Designing a nanobody against an ArnR1-like winged helix-turn-helix protein

The binder covers a surface of helices, strands and connecting loops on the ArnR1-like winged helix-turn-helix domain-containing protein from a Thermoprotei archaeon. All structures and effects described here are model predictions, unverified by experiment.

Target sequence: MKKRSAYDIYADVLKVVKALGYASITKISYGAELPVDRAKKAVNVLLRAGLLEKRVKGGRVFYTVTGRGLEYLEIYFKLKEYLKNVEKSTSNQY

Starting nanobody: QVQLVESGGGLVQAGGSLRLSCAASGRTSSSYAMAWFRQAPGKEREFVAAVGRFGLPVYADSVKGRFTISRDNAKNTVFLQMNSLKPEDTAVYYCAAQSLPGSVRPPESYDYWGQGTQVTVSS

Predicted starting complex, target first:
């Protein structure tokens, strides 16, 4: 089972919300493959950091990505690109 | 202060293409998302696309695969390339910019707006 760092989890949540536009905690839990309590914890961190914003529509709570959230994903993708070829090289050594 | 000026609208046949431009003056290179919205007669203003500071795009489902948003920070300009246009794309298109971090899809998250450019798609 592959473990995710906290930063990977935040990126997965942001990717799900970005793709859906407005996402409930249930949709985030499913799409980011997190138990609901873990999804709530990740969402709270992202709200405090200003990467997500909470919205209420028809009495229901949804989350949406912010401009800072887009910036986080771009930085995250760039970091992952720097390490991409190292991971391939390590695999090929066997 | 940020001033936004759209250009590139016009009349085009269904299936055709147009490229909208939005020239920004002021400090938009330090801003968060910039976006395109559209408003057809009798309808509410609708999110079309947004692009983050470093080029990551977000699209409305109705335009994915047909429209491309891009941003040239050196020229403080945002573009919307519209391909495979349909009559339902007919609207006034507005450029918008955020000065504070906020959600990228709701229009109330944008505090600077252009005056709009008309796009008309005939069948």
């Amino acid at each position: 089972m592959k473990k995710r760092s906290a930063y990977d989890i935040y990126a997965d949540v942001l990717k799900v919300v970005k793709a859906l536009g407005y996402a409930s905690i249930t949709k985030i839990s499913y799409g980011a493959e997190l138990p609901v309590d873990r999804a709530k914890k990740a969402v709270n961190v992202l709200l405090r950091a200003g990467l997500l914003e909470k919205r209420v529509k028809g009495g229901r709570v949804f989350y949406t990505v912010t401009g800072r959230g887009l910036e986080y994903l771009e930085i995250y993708f760039k970091l992952k690109e720097y390490l991409k070829n190292v991971e391939k090289s390590t695999s090929n050594q066997y | 202060q940020v001033q936004l000026v759209e250009s590139g609208g016009g009349l085009v046949q269904a299936g055709g293409s147009l490229r909208l431009s939005c020239a920004a003056s002021g400090r938009t290179s330090s801003s968060y998302a910039m976006a395109w919205f559209r408003q057809a007669p009798g309808k509410e203003r609708e999110f079309v696309a947004a692009v983050g500071r470093f080029g990551l795009p977000v699209y409305a489902d109705s335009v994915k695969g047909r429209f491309t948003i891009s941003r040239d920070n050196a020229k403080n300009t945002v573009f919307l390339q519209m391909n495979s246009l349909k009559p339902e794309d007919t609207a006034v298109y507005y450029c918008a910019a955020q000065s504070l971090p906020g959600s990228v899809r709701p229009p109330e998250s944008y505090d600077y707006w252009g005056q709009g450019t008309q796009v008309t798609v005939s069948s």

Residues are numbered sequentially along each chain, not by an antibody scheme. Every mutation is in the binder, and each mutant is built on and compared with the working design, the best so far.

1. Is the L56F+V58I mutant predicted to lose affinity? Yes, a great deal. In CDR2, L56 rests against the target's helical K18, L70 and L73, and V58 against K18 and L70. Both replacements are hydrophobic but larger, and the mutant has no reliable pose, suggesting that this patch has little spare room.

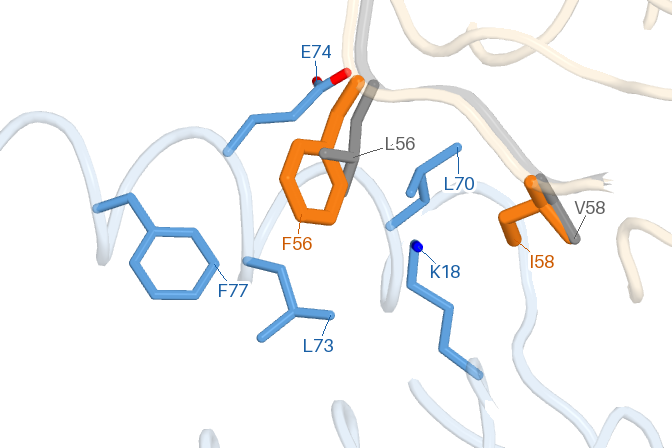
L56F+V58I near target K18, L70 and L73, with old side chains gray, new ones orange and target residues blue. In every panel, a dashed line is a polar contact in that particular model; the text goes by what most predictions agree on, which may be fewer bonds.

2. Does S103H+R105I increase, decrease or preserve predicted binding? It decreases it sharply. In CDR3, S103 hydrogen-bonds to E53 on a target strand, while R105 lies against the target's loop residues G21 and Y22. The mutant cannot be placed with confidence. Histidine may be too bulky for the serine's spot, though neither mutation is tested alone.

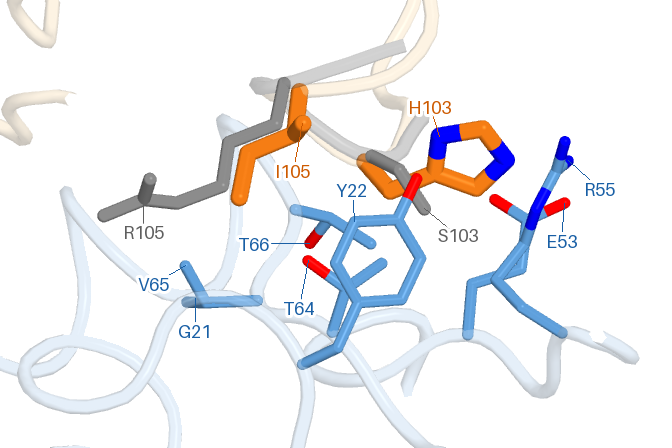
S103H+R105I near target G21, Y22 and E53.

3. Should we worry about L56Y+R105T? Yes, binding is predicted to worsen greatly. Tyrosine brings a large ring to the leucine's place against target L70 and L73, and threonine shortens the side chain meeting target G21 and Y22. No dependable pose emerges, so blame cannot be divided.

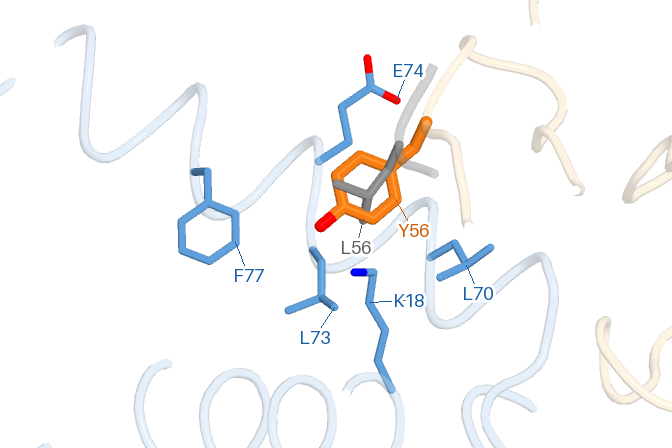
L56Y beside target K18, L70 and L73.

4. Does V58Y+S103F damage binding? It does; modelled binding suffers severely, and the pose becomes uncertain. Rings replace a compact valine against target K18 and L70 and a small serine bonded to target E53. Crowding is plausible at either site, and phenylalanine cannot supply the serine's hydrogen bond.

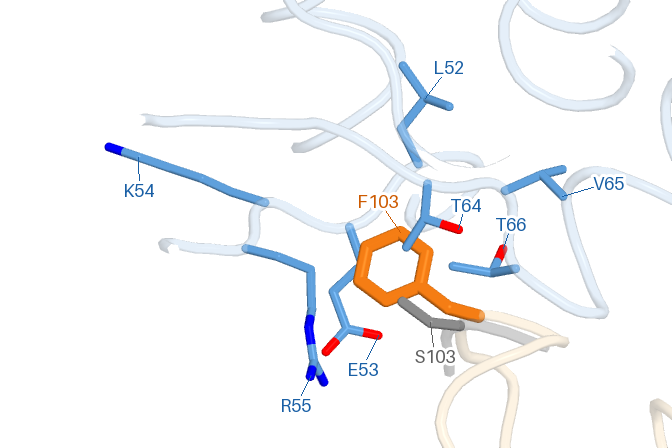
S103F near target E53 and T64, laid onto the earlier design's pose.

5. Is F54I+L56W beneficial, detrimental or neutral? Highly detrimental, by prediction. F54 in CDR2 lies along the target helix at E71 and E74, its backbone bonded to E74. The mutant removes that ring, puts a much larger one at 56 and has no convincing pose. Either change could spoil the fit.

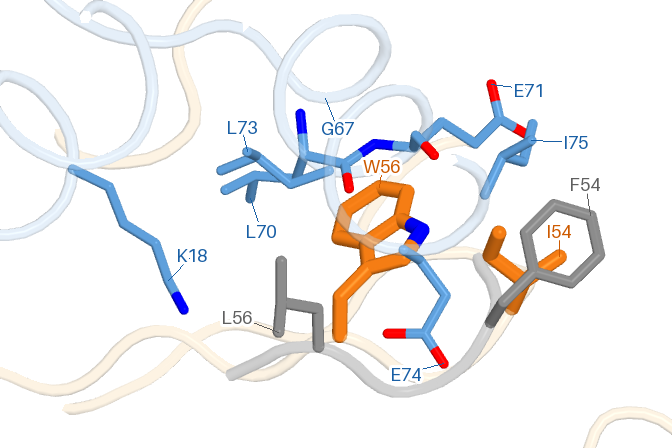
F54I+L56W near target L70, E71, L73 and E74.

6. What happens to binding with Y32G+L56R? It is predicted to become far weaker. Glycine removes the CDR1 ring covering target G67 and R68, while arginine brings a positive charge toward target K18 and its neighboring leucines. That looks chemically unfavorable, but there is no trustworthy pose to confirm it.

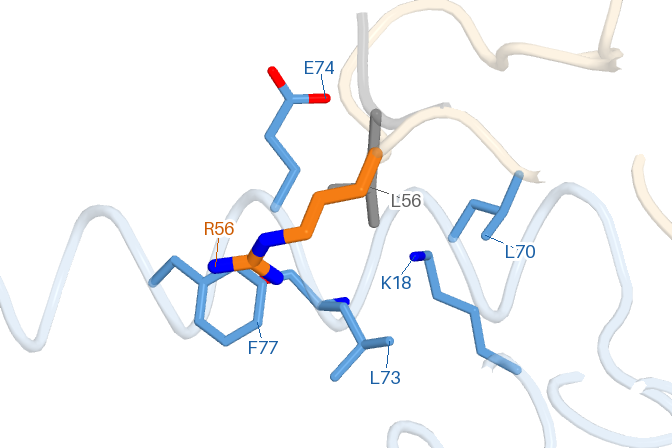
L56R near target K18, L70 and L73, laid onto the earlier design's pose.

7. Is the S99V+E108D mutant predicted to lose affinity? No, it gains affinity and becomes the working design. In CDR3, position 99 has no lasting target contact before or after, and the shorter D108 keeps the salt bridge to target R55. Binder L56 trades target L70 for F77, while binder R53 and V104 gain packing on target E71 and V65, respectively. The loops may settle more favorably, but neither mutation can take sole credit.

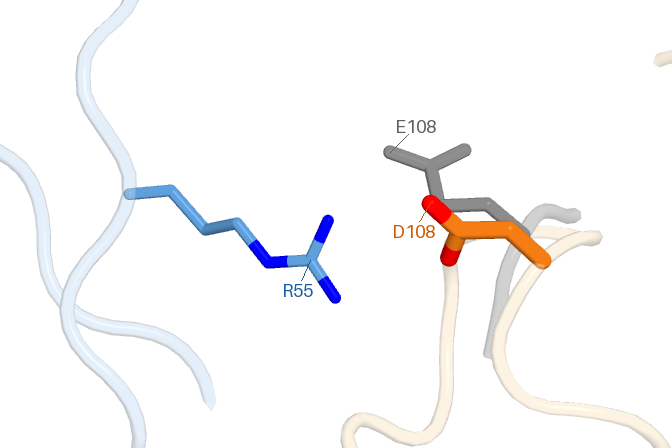
E108D beside target R55.

8. Does Y32D+A33V increase, decrease or preserve predicted binding? It leaves it about the same, so the working design stays. D32 gives up the tyrosine's contact with target G67 and R68, while V33 reaches G67, which alanine did not steadily touch. Binder R53 also loses its packing on target E71. The gain may offset the losses.

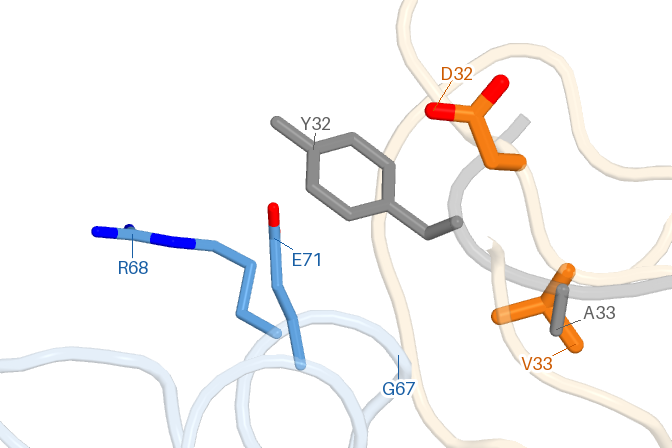
Y32D+A33V near target G67, R68 and E71.

9. Should we worry about F54R? Yes, predicted binding falls steeply, and no reliable pose remains. Arginine might seem a natural partner for target E71 and E74, but phenylalanine packs against those residues. This single mutation suggests that the flat ring matters more here than an opposite charge.

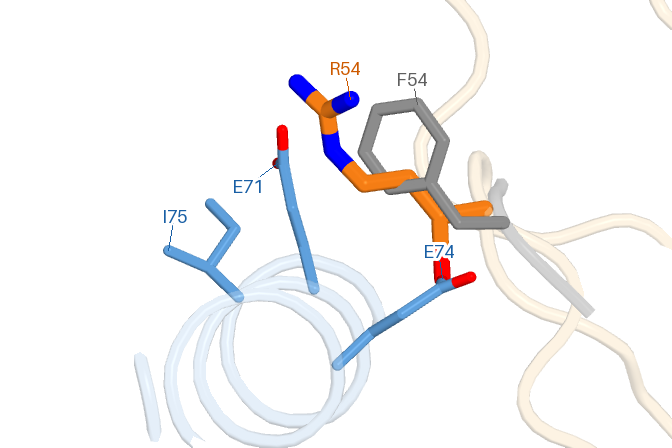
F54R beside target E71, E74 and I75.

10. Does Y32H+R105Y damage binding? It does; modelled binding suffers. H32 still covers target G67 and R68 and adds a hydrogen bond to E71. Y105 still meets target G21 and Y22 but lacks the arginine's bond to the K18 backbone. Binder S103 switches its hydrogen bond from target E53 to T64, and V104 loses packing on target V65. These mixed changes do not clearly explain the decline.

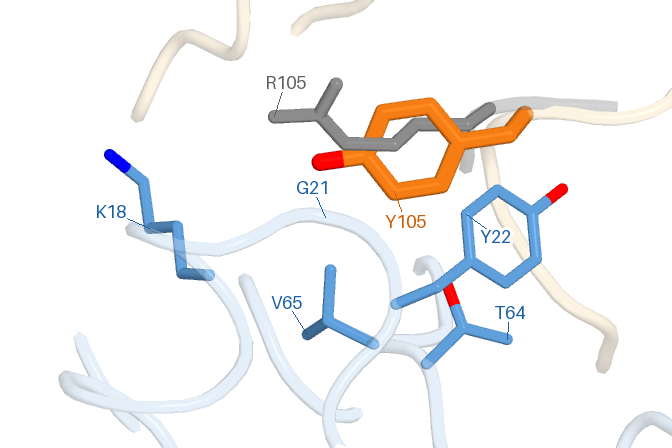
R105Y near target K18, G21 and Y22.

11. Is V58E+V104Q beneficial, detrimental or neutral? Strongly detrimental in the prediction, with no credible pose. Both valines touch target L70, and V104 in CDR3 also lies against target V65 and T66, pairing backbone to backbone with V65. Longer, polar side chains probably suit this nonpolar patch poorly, even with target K18 near position 58.

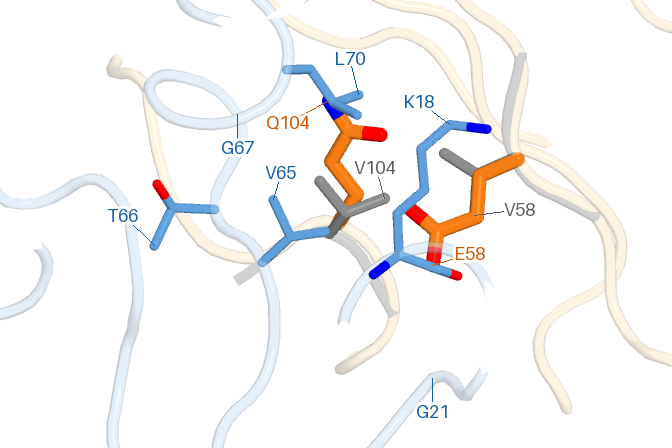
V58E+V104Q near target K18, V65 and L70, laid onto the earlier design's pose.

12. What happens to binding with P106Y? It is predicted to improve, and the mutation joins the working design. Like proline, the CDR3 tyrosine rests on target R55, but its aromatic face may suit arginine better. Binder S103 shifts its hydrogen bond from target E53 to T64, and V104 loses packing on target V65. Both shifts also occur in mutant 10, so they are unlikely to explain the gain alone.

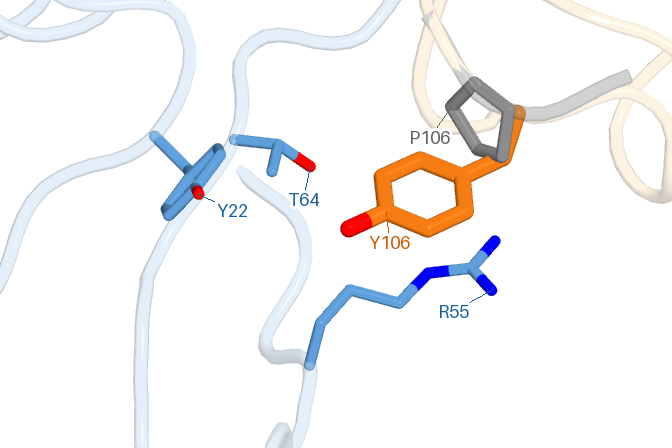
P106Y near target Y22, R55 and T64.

13. Is the A33V+R105I mutant predicted to lose affinity? No, it gains, and both mutations are carried forward. V33 grazes target L70 as well as G67, and I105 rests on target G21 as arginine did. Binder L56 regains target L70 and Y106 reaches target T64, although binder R53 loses packing on target E71. Better nonpolar packing may be responsible, with the credit unassigned. R105I's success in this company points toward S103H as the trouble in mutant 2, though the backgrounds differ.

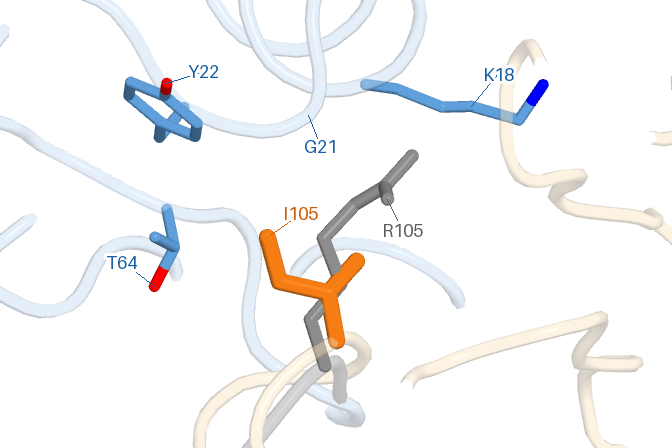
R105I near target K18, G21 and Y22.

14. Does Q98A increase, decrease or preserve predicted binding? It decreases it. Alanine cannot make the CDR3 glutamine's hydrogen bond to the backbone of target G67. Binder Y32 loses target G67 and R68, P101 moves from R68 to G67, and L100 takes over at R68. The glutamine seems to help hold these loops in place.

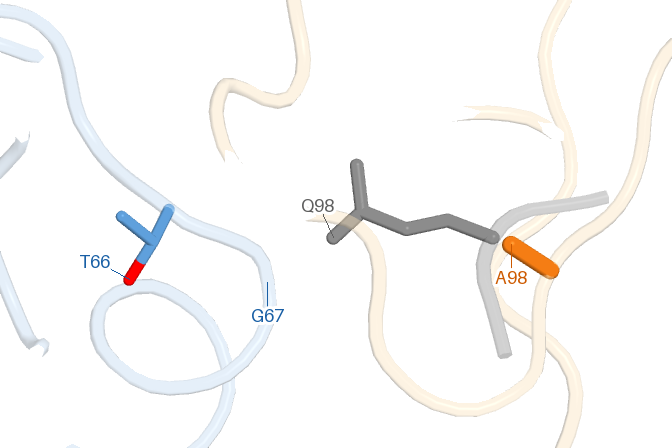
Q98A beside target T66 and G67.

15. Should we worry about G102D? Yes, binding is expected to worsen greatly. The CDR3 backbone keeps its hydrogen bond to target G67, but the new aspartate lies close to target E53. Repulsion between the acids is the likely cause, perhaps compounded by losing glycine's flexibility.

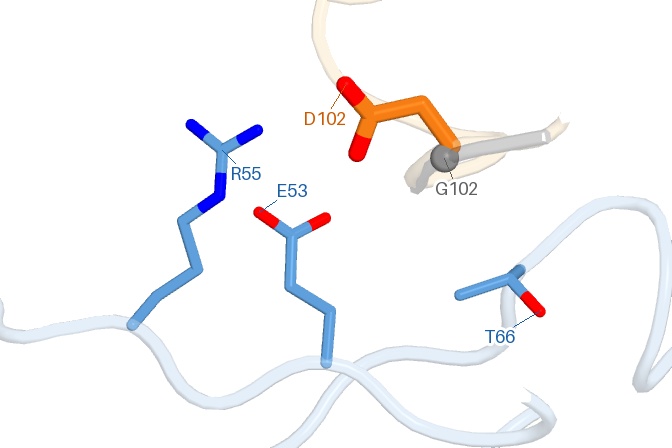
G102D near target E53, R55 and T66.

16. Does P57Q+S103W damage binding? It does; predicted binding drops drastically, and the pose is uncertain. P57 in CDR2 bonds through its backbone to target K18, and S103 bonds to target E53 and T64. Glutamine may loosen the loop, while tryptophan may crowd the strands, as suspected for the other rings tried at 103.

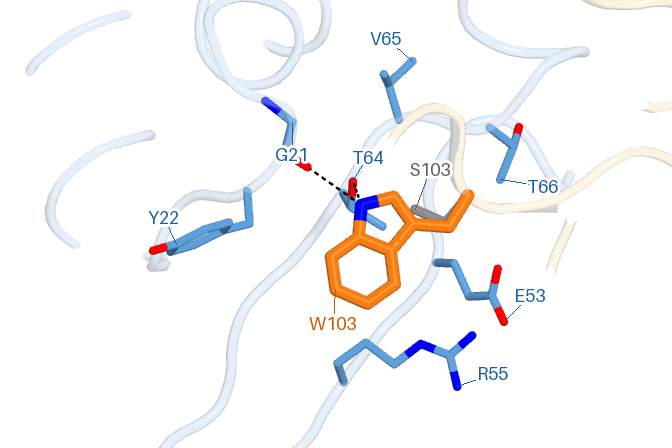
S103W near target E53, R55 and T64.

The best design is mutant 13, carrying A33V+S99V+R105I+P106Y+E108D. It is predicted to bind far better than the start, with a confidently modelled interface.

Final nanobody: QVQLVESGGGLVQAGGSLRLSCAASGRTSSSYVMAWFRQAPGKEREFVAAVGRFGLPVYADSVKGRFTISRDNAKNTVFLQMNSLKPEDTAVYYCAAQVLPGSVIYPDSYDYWGQGTQVTVSS

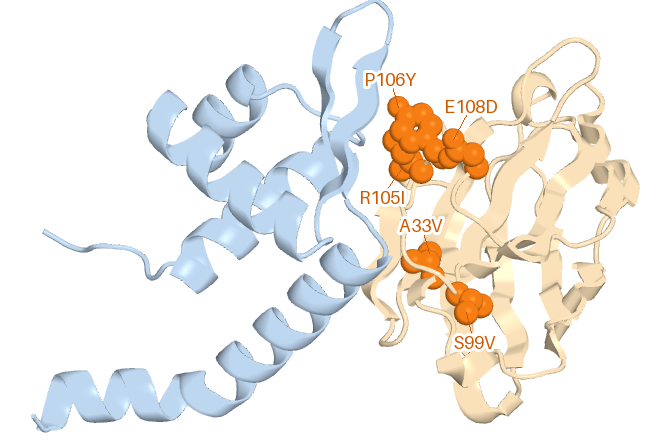
The final complex, with the target pale blue, the binder pale orange and side chains that differ from the start as orange spheres.

Along the target's helices, the predictions favor keeping binder F54 against E71 and E74, R53 in a salt bridge with E71, and the aliphatic L56 and V58 on the patch around K18 and L70. Around target V65 to G67, they favor the hydrogen bonds of binder Q98, G102 and V104, with a small polar residue at 103. Target R55 suits an aromatic ring at binder 106 and an acid at 108, while isoleucine at 105 serves against target G21.

The predictions disfavor arginine at binder 54, alanine at 98 and an acid at 102, near target E53. They also argue against larger or charged residues at 56 and 58, rings at 103 and glutamine at 104, though that evidence comes only from paired mutations.